Biochemist: The binder covers a largely helical surface of a bacterial protein, D-alanine--poly(phosphoribitol) ligase subunit 2, where exposed hydrophobic side chains lie among acidic ones.

The target's sequence is MEEIITKLSNFIAAKILKQPKRVISPTESLISSGLIDSFSLMDVSLFVEDTFGVRIEDTELNADTFDSLEQLAKLIMSRQ

The starting design, a 78-residue minibinder, is SPEKLEEVRARAHGAPNVAAEETLKMIPRVVAAGPELILETPTLRAYFARVDGVDYLLAIRRRPDGSLRPFLFRLPPQ

Predicted complex (target, then binder):
Amino acid sequence: MEEIITKLSNFIAAKILKQPKRVISPTESLISSGLIDSFSLMDVSLFVEDTFGVRIEDTELNADTFDSLEQLAKLIMSRQ
Amino acid sequence: SPEKLEEVRARAHGAPNVAAEETLKMIPRVVAAGPELILETPTLRAYFARVDGVDYLLAIRRRPDGSLRPFLFRLPPQ
Repeated sequence: MEEIITKLSNFIAAKILKQPKRVISPTESLISSGLIDSFSLMDVSLFVEDTFGVRIEDTELNADTFDSLEQLAKLIMSRQ
Repeated sequence: SPEKLEEVRARAHGAPNVAAEETLKMIPRVVAAGPELILETPTLRAYFARVDGVDYLLAIRRRPDGSLRPFLFRLPPQ
């Protein structure tokens, strides 16, 4: 769990937000808050597939499926 | 055009992402519609197209192994 959250946080902070030192709380809203948009969700899904070998379907890229690092990490673990 | 990209990107926020199987079936129709390239980077090409009165964003990400991964968004009406 913690390793997955750390990798997700580093990717989102560095590559999506362009703020590599930014700390993202594991429970902070990502999609609903507008922090990451639809273009960024594509990149998140590809990072997850490339890094963890876990597929997130295109129709699952929304706040109903996950909206925080913790929720995304739980989804990844459930599909590993 | 930067203005077109910003308009389409705003419309895409919260817009439904089409299932991957349907996306593959839709690509020929998007191509036939004369799509407009609105963003191009070394790893991403994004196209706007209107197909049968519906606006679409087709985003094609180039993965590190050279393979192409398409994403299709059905945009809400303006």

How do the two meet?

Structural biologist: The binder's strands lie across the target's F39, M42 and L46, while its arginines pair with the target's D37, D43, E49, D50 and D58. Every structure and binding outcome we discuss is a computed prediction, not a measurement.

Biochemist: Take H13L first. This histidine, in a binder loop, only grazes the target's I31, G34, I36, D37 and S38. What does leucine do?

Structural biologist: Predicted affinity falls, so the starting design remains the current lead. The leucine rests against the target's D37. A purely hydrophobic side chain is probably a poorer neighbor for that carboxylate than a polar histidine.

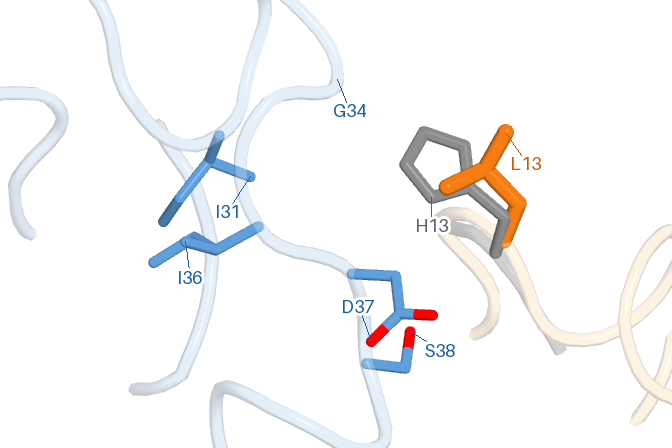
H13L beside the target's I31, G34, I36, D37 and S38, with the old side chain gray, the new one orange and target residues blue. Only one of the repeated predictions is pictured each time, with dashes for its possible hydrogen bonds; the text goes by what most predictions agree on, which may be fewer bonds.

Biochemist: F71, on the binder's fourth strand, lies against the target's M42, L46 and D58. How does F71V fare?

Structural biologist: Predicted binding is greatly reduced. The mutant cannot be placed reliably on the target, so its contacts are unknown. Valine is hydrophobic, but likely too short to cover the surface that the ring spans.

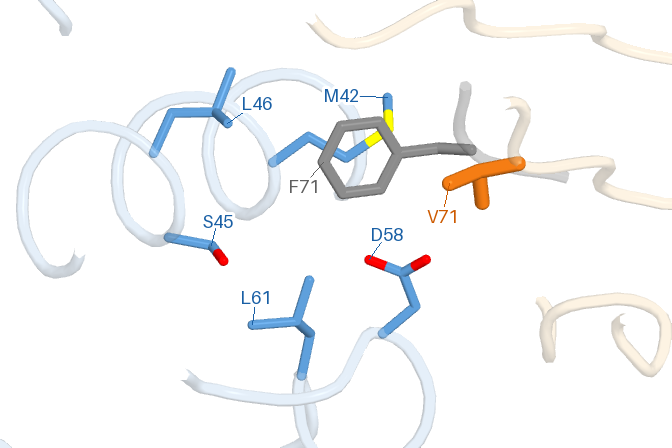
F71V with the target's M42, S45, L46, D58 and L61.

Biochemist: In the binder's first helix, R9 forms a salt bridge with the target's D37 and leans on its F39. What about R9W?

Structural biologist: Predicted binding is essentially unchanged, and arginine stays. Tryptophan touches both of those residues, and the binder's F73 picks up contact with F39. The added packing may offset the lost salt bridge.

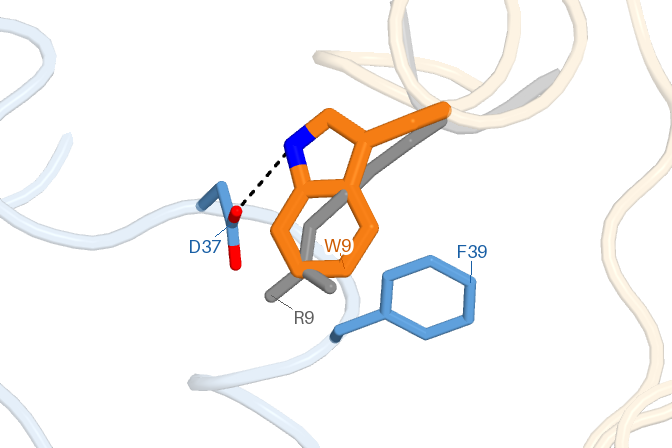
R9W with the target's D37 and F39.

Biochemist: Back to the binder's ring over the target's M42, L46 and D58. What happens with F71L?

Structural biologist: Predicted affinity decreases sharply, and no dependable bound arrangement emerges. Leucine is larger than valine and still hydrophobic, which suggests that this site needs the reach or flat face of phenylalanine.

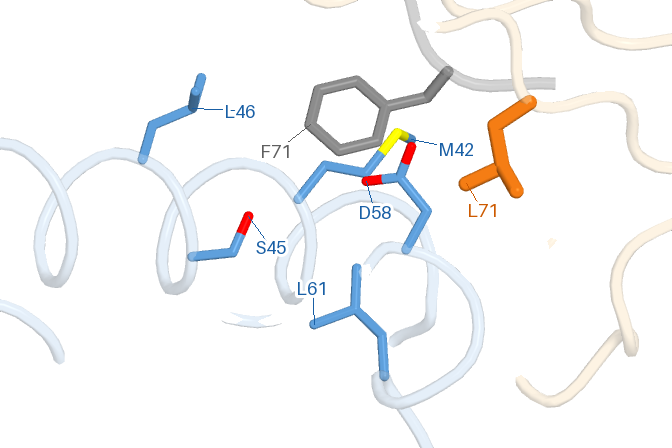
F71L with the target's M42, S45, L46, D58 and L61.

Biochemist: L44M alters a residue on the binder's second strand that contacts the target's F39. Does it matter?

Structural biologist: It makes little difference to predicted affinity and is not kept. Methionine meets F39 as leucine does, so either hydrophobic chain seems adequate beside that ring.

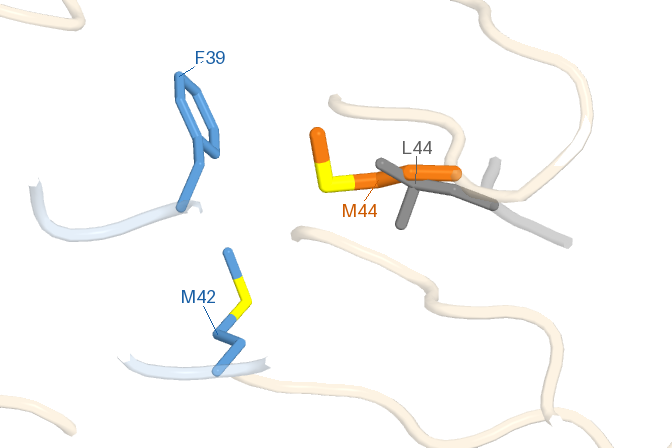
L44M with the target's F39 and M42.

Biochemist: R63, on the binder's third strand, makes salt bridges to the target's E49 and D50. What follows from R63F?

Structural biologist: That substitution is expected to hurt badly. The modelled complex is too uncertain to read contacts from, but phenylalanine cannot pair with carboxylates, and losing that attraction is the likely cost.

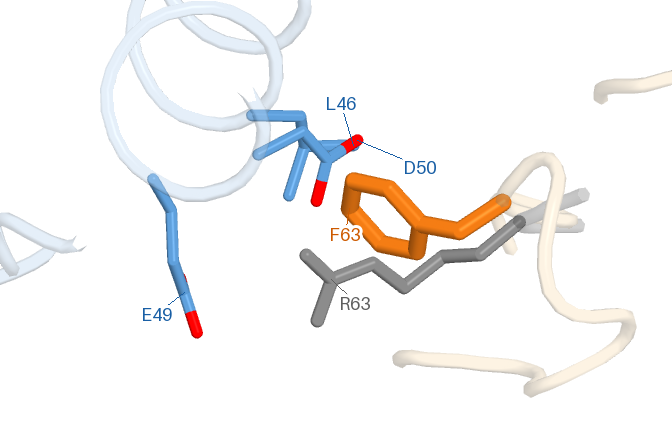
R63F, laid onto the earlier design's pose, with the target's L46, E49 and D50.

Biochemist: F71N puts an amide where the binder's ring meets the target's M42, L46 and D58. What is the result?

Structural biologist: A steep fall in predicted affinity, with no trustworthy placement of the binder. Asparagine is small and polar, an unlikely match for methionine and leucine. Taken with the valine and leucine mutants, it points to a need for a large aromatic side chain.

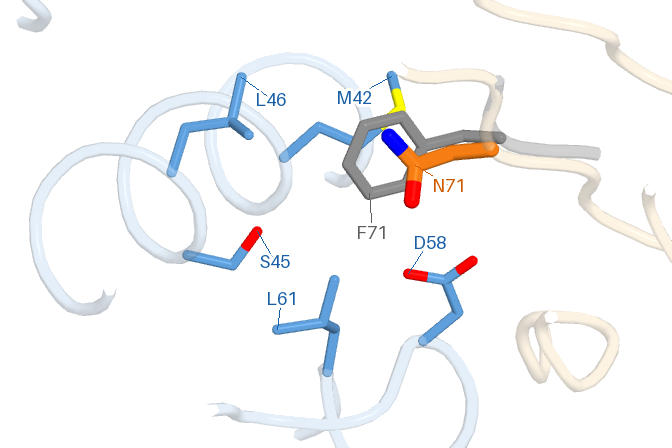
F71N with the target's M42, S45, L46, D58 and L61.

Biochemist: A12, in the binder's first helix, hydrogen bonds through its backbone to the target's S38. And A12S?

Structural biologist: Predicted binding stays about level, so alanine remains. The hydrogen bond persists, as is reasonable for one made by the main chain. Elsewhere, the binder's F71 gains contact with the target's L61, without evident benefit.

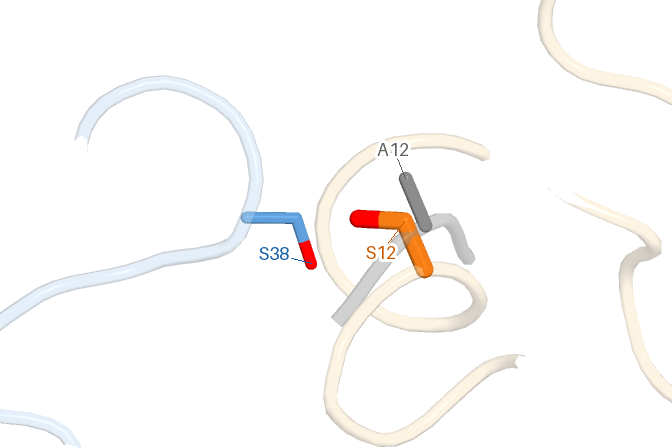
A12S with the target's S38.

Biochemist: R69, on the binder's fourth strand, pairs with the target's D58 but also sits near its positively charged R55. What does reversing the charge with R69E do?

Structural biologist: Predicted affinity falls a long way, and the binder's position becomes uncertain. Glutamate might in principle attract R55, but it gives up the salt bridge and would repel D58. That pairing appears to matter more.

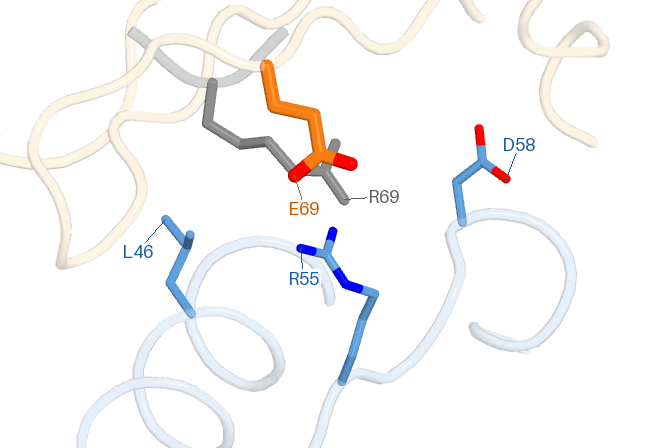
R69E with the target's L46, R55 and D58.

Biochemist: N17, in a binder loop, rests against the target's D58. How does N17F compare?

Structural biologist: Predicted affinity rises, and this mutant becomes the current lead. Phenylalanine keeps the D58 contact and also reaches the target's L41, M42 and L61. It probably buries hydrophobic surface that the small, polar asparagine leaves uncovered.

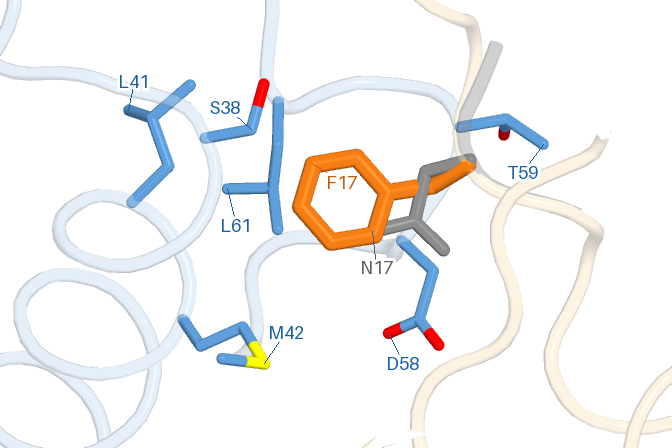
N17F with the target's S38, L41, M42, D58, T59 and L61.

Biochemist: With the binder's F17 now against the target's L41, M42, D58 and L61, what does F17W do?

Structural biologist: Relative to the current lead, predicted binding is reduced, so F17 stays. Tryptophan retains the target's M42, D58 and L61, adds S38 and hydrogen bonds to the L61 backbone, while the binder's L5 meets the target's F39. However, contact with L41 disappears. The bulkier ring may fit this hydrophobic patch less well, despite its extra interactions.

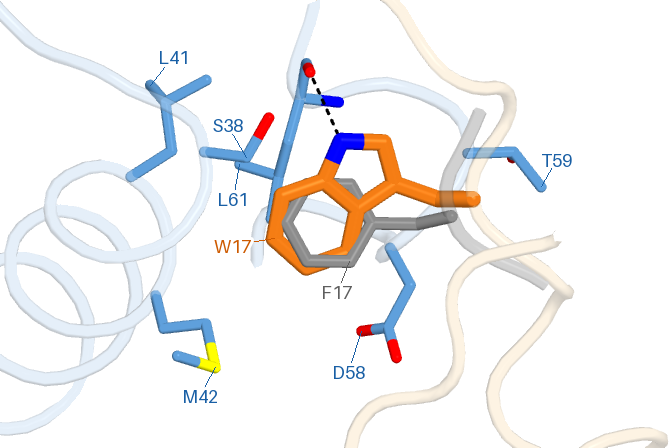
F17W with the target's S38, L41, M42, D58, T59 and L61.

Biochemist: R69I removes the charge from the binder arginine that pairs with the target's D58 near R55. How does that turn out?

Structural biologist: There is a large decrease in predicted affinity. Isoleucine scarcely reaches D58, and a new contact between the binder's H13 and the target's D37 does not compensate. Since neutral and acidic replacements both fare so poorly, the lost salt bridge is the likeliest shared cause.

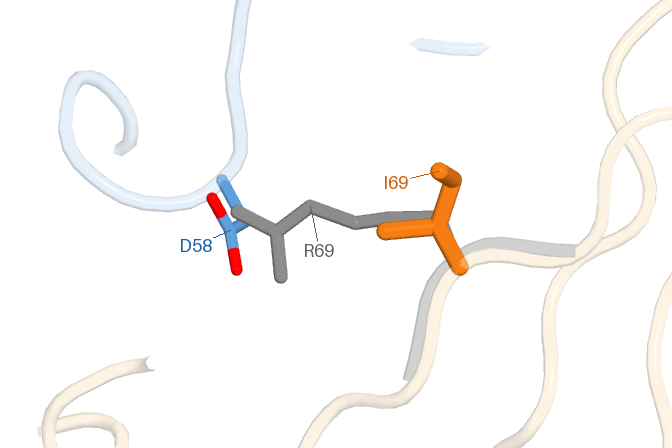
R69I, with the old binder laid onto the new pose, beside the target's D58.

Biochemist: The binder's R61, on the third strand, forms a salt bridge with the target's D43 and lies against its L46. What about R61K?

Structural biologist: Predicted binding is improved, and the current lead is now N17F/R61K. Lysine makes the same salt bridge and the same L46 contact, so the contacts alone do not explain the gain.

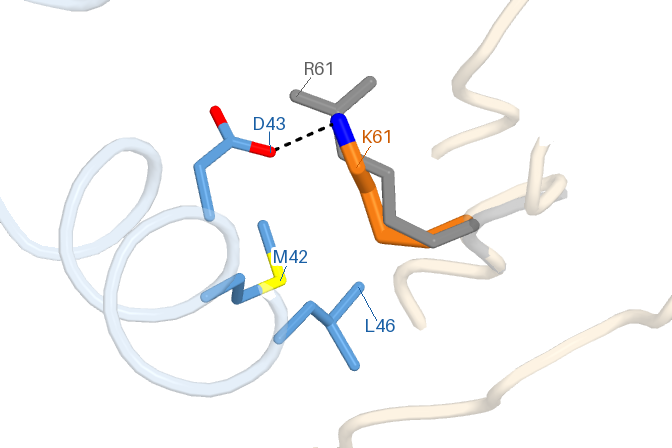
R61K with the target's M42, D43 and L46.

Biochemist: F73, on the binder's fourth strand, sits against the target's S38 and M42. What is the effect of F73I?

Structural biologist: It is expected to help, and the current lead becomes N17F/R61K/F73I. Isoleucine only brushes S38 and M42, but the binder's L5 and A46 gain contact with the target's F39. A smaller side chain here may let the binder settle more closely around that ring.

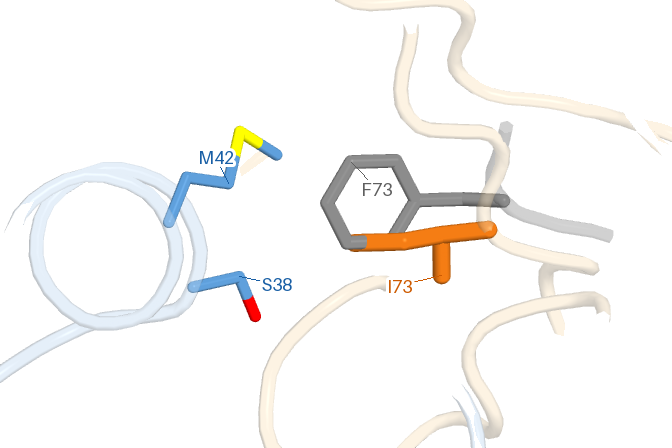
F73I with the target's S38 and M42.

Biochemist: A20, in the binder's second helix, has only a glancing contact with the target's D58. What comes of A20Y?

Structural biologist: Predicted affinity hardly moves, and the substitution is not carried forward. Tyrosine merely skims the target's R55 and D58, although the binder's H13 gains a hydrogen bond to the backbone of the target's I31. Position 20 seems too peripheral to contribute much.

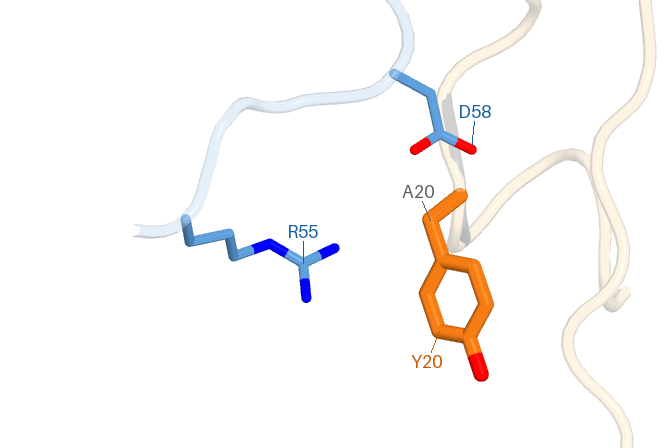
A20Y with the target's R55 and D58.

Biochemist: A12L enlarges the binder alanine whose backbone bonds to the target's S38. Where does that leave things?

Structural biologist: Predicted binding is about the same, so the current lead keeps alanine. Leucine lies against the target's S38 and F39 in place of the hydrogen bond, and the binder's H13 meets the target's S32. Meanwhile, the binder's L5 and R9 lose contact with F39, so gains and losses plausibly cancel.

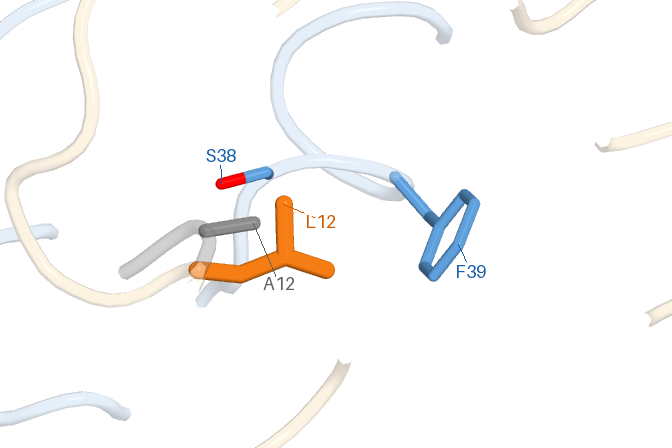
A12L with the target's S38 and F39.

Biochemist: L57, on the binder's third strand, also contacts the target's F39. How does L57M do?

Structural biologist: It is expected neither to help nor to hurt appreciably, and leucine is retained. Methionine preserves the F39 contact, suggesting that, as at binder position 44, a similarly sized hydrophobic chain will serve.

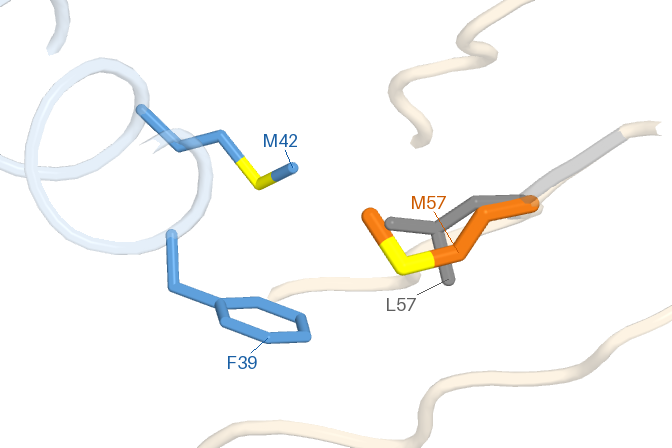
L57M with the target's F39 and M42.

Biochemist: Which design ranks highest overall?

Structural biologist: N17F/R61K/F73I, whose predicted binding is far better than the starting design's and whose interface is modelled with confidence.

Its sequence is SPEKLEEVRARAHGAPFVAAEETLKMIPRVVAAGPELILETPTLRAYFARVDGVDYLLAIKRRPDGSLRPFLIRLPPQ

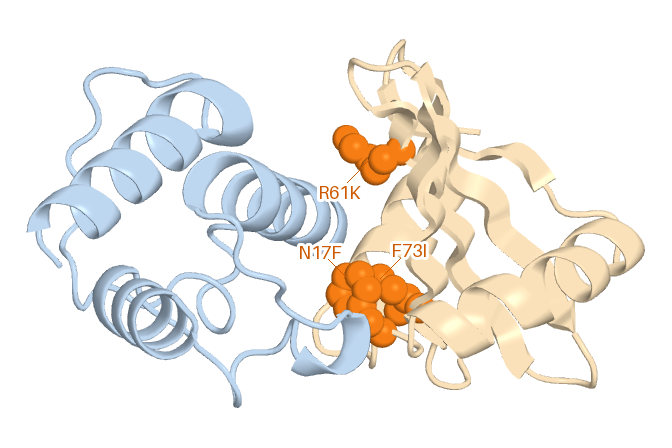
The whole final complex, with the target pale blue, the binder pale orange and the side chains that differ from the start as orange spheres.

Biochemist: So what does this target want from a binder?

Structural biologist: The predictions favor a hydrophobic center bordered by positive charges. Phenylalanines at binder positions 17 and 71 together cover the target's M42, L46 and L61 and lie against its D58. The target's F39 is surrounded by the binder's L5, L39, L44, A46 and L57, with methionine tolerated at 44 or 57. At binder position 73, isoleucine is preferred to the larger phenylalanine.

Around that center, the binder's R9, K61, R63 and R69 pair with the target's D37, D43, D50 and D58, respectively. Lysine is favored over arginine at 61, and arginine is best retained at 63 and 69, whereas position 9 also accepts tryptophan. Binder positions 12 and 20 tolerate the replacements tried.

The predictions argue most strongly against smaller side chains at binder position 71, phenylalanine at 63, and removing or reversing the charge at 69. They also disfavor leucine at 13 and tryptophan at 17, where extra bulk and an added hydrogen bond seem to count for less than a ring that fits.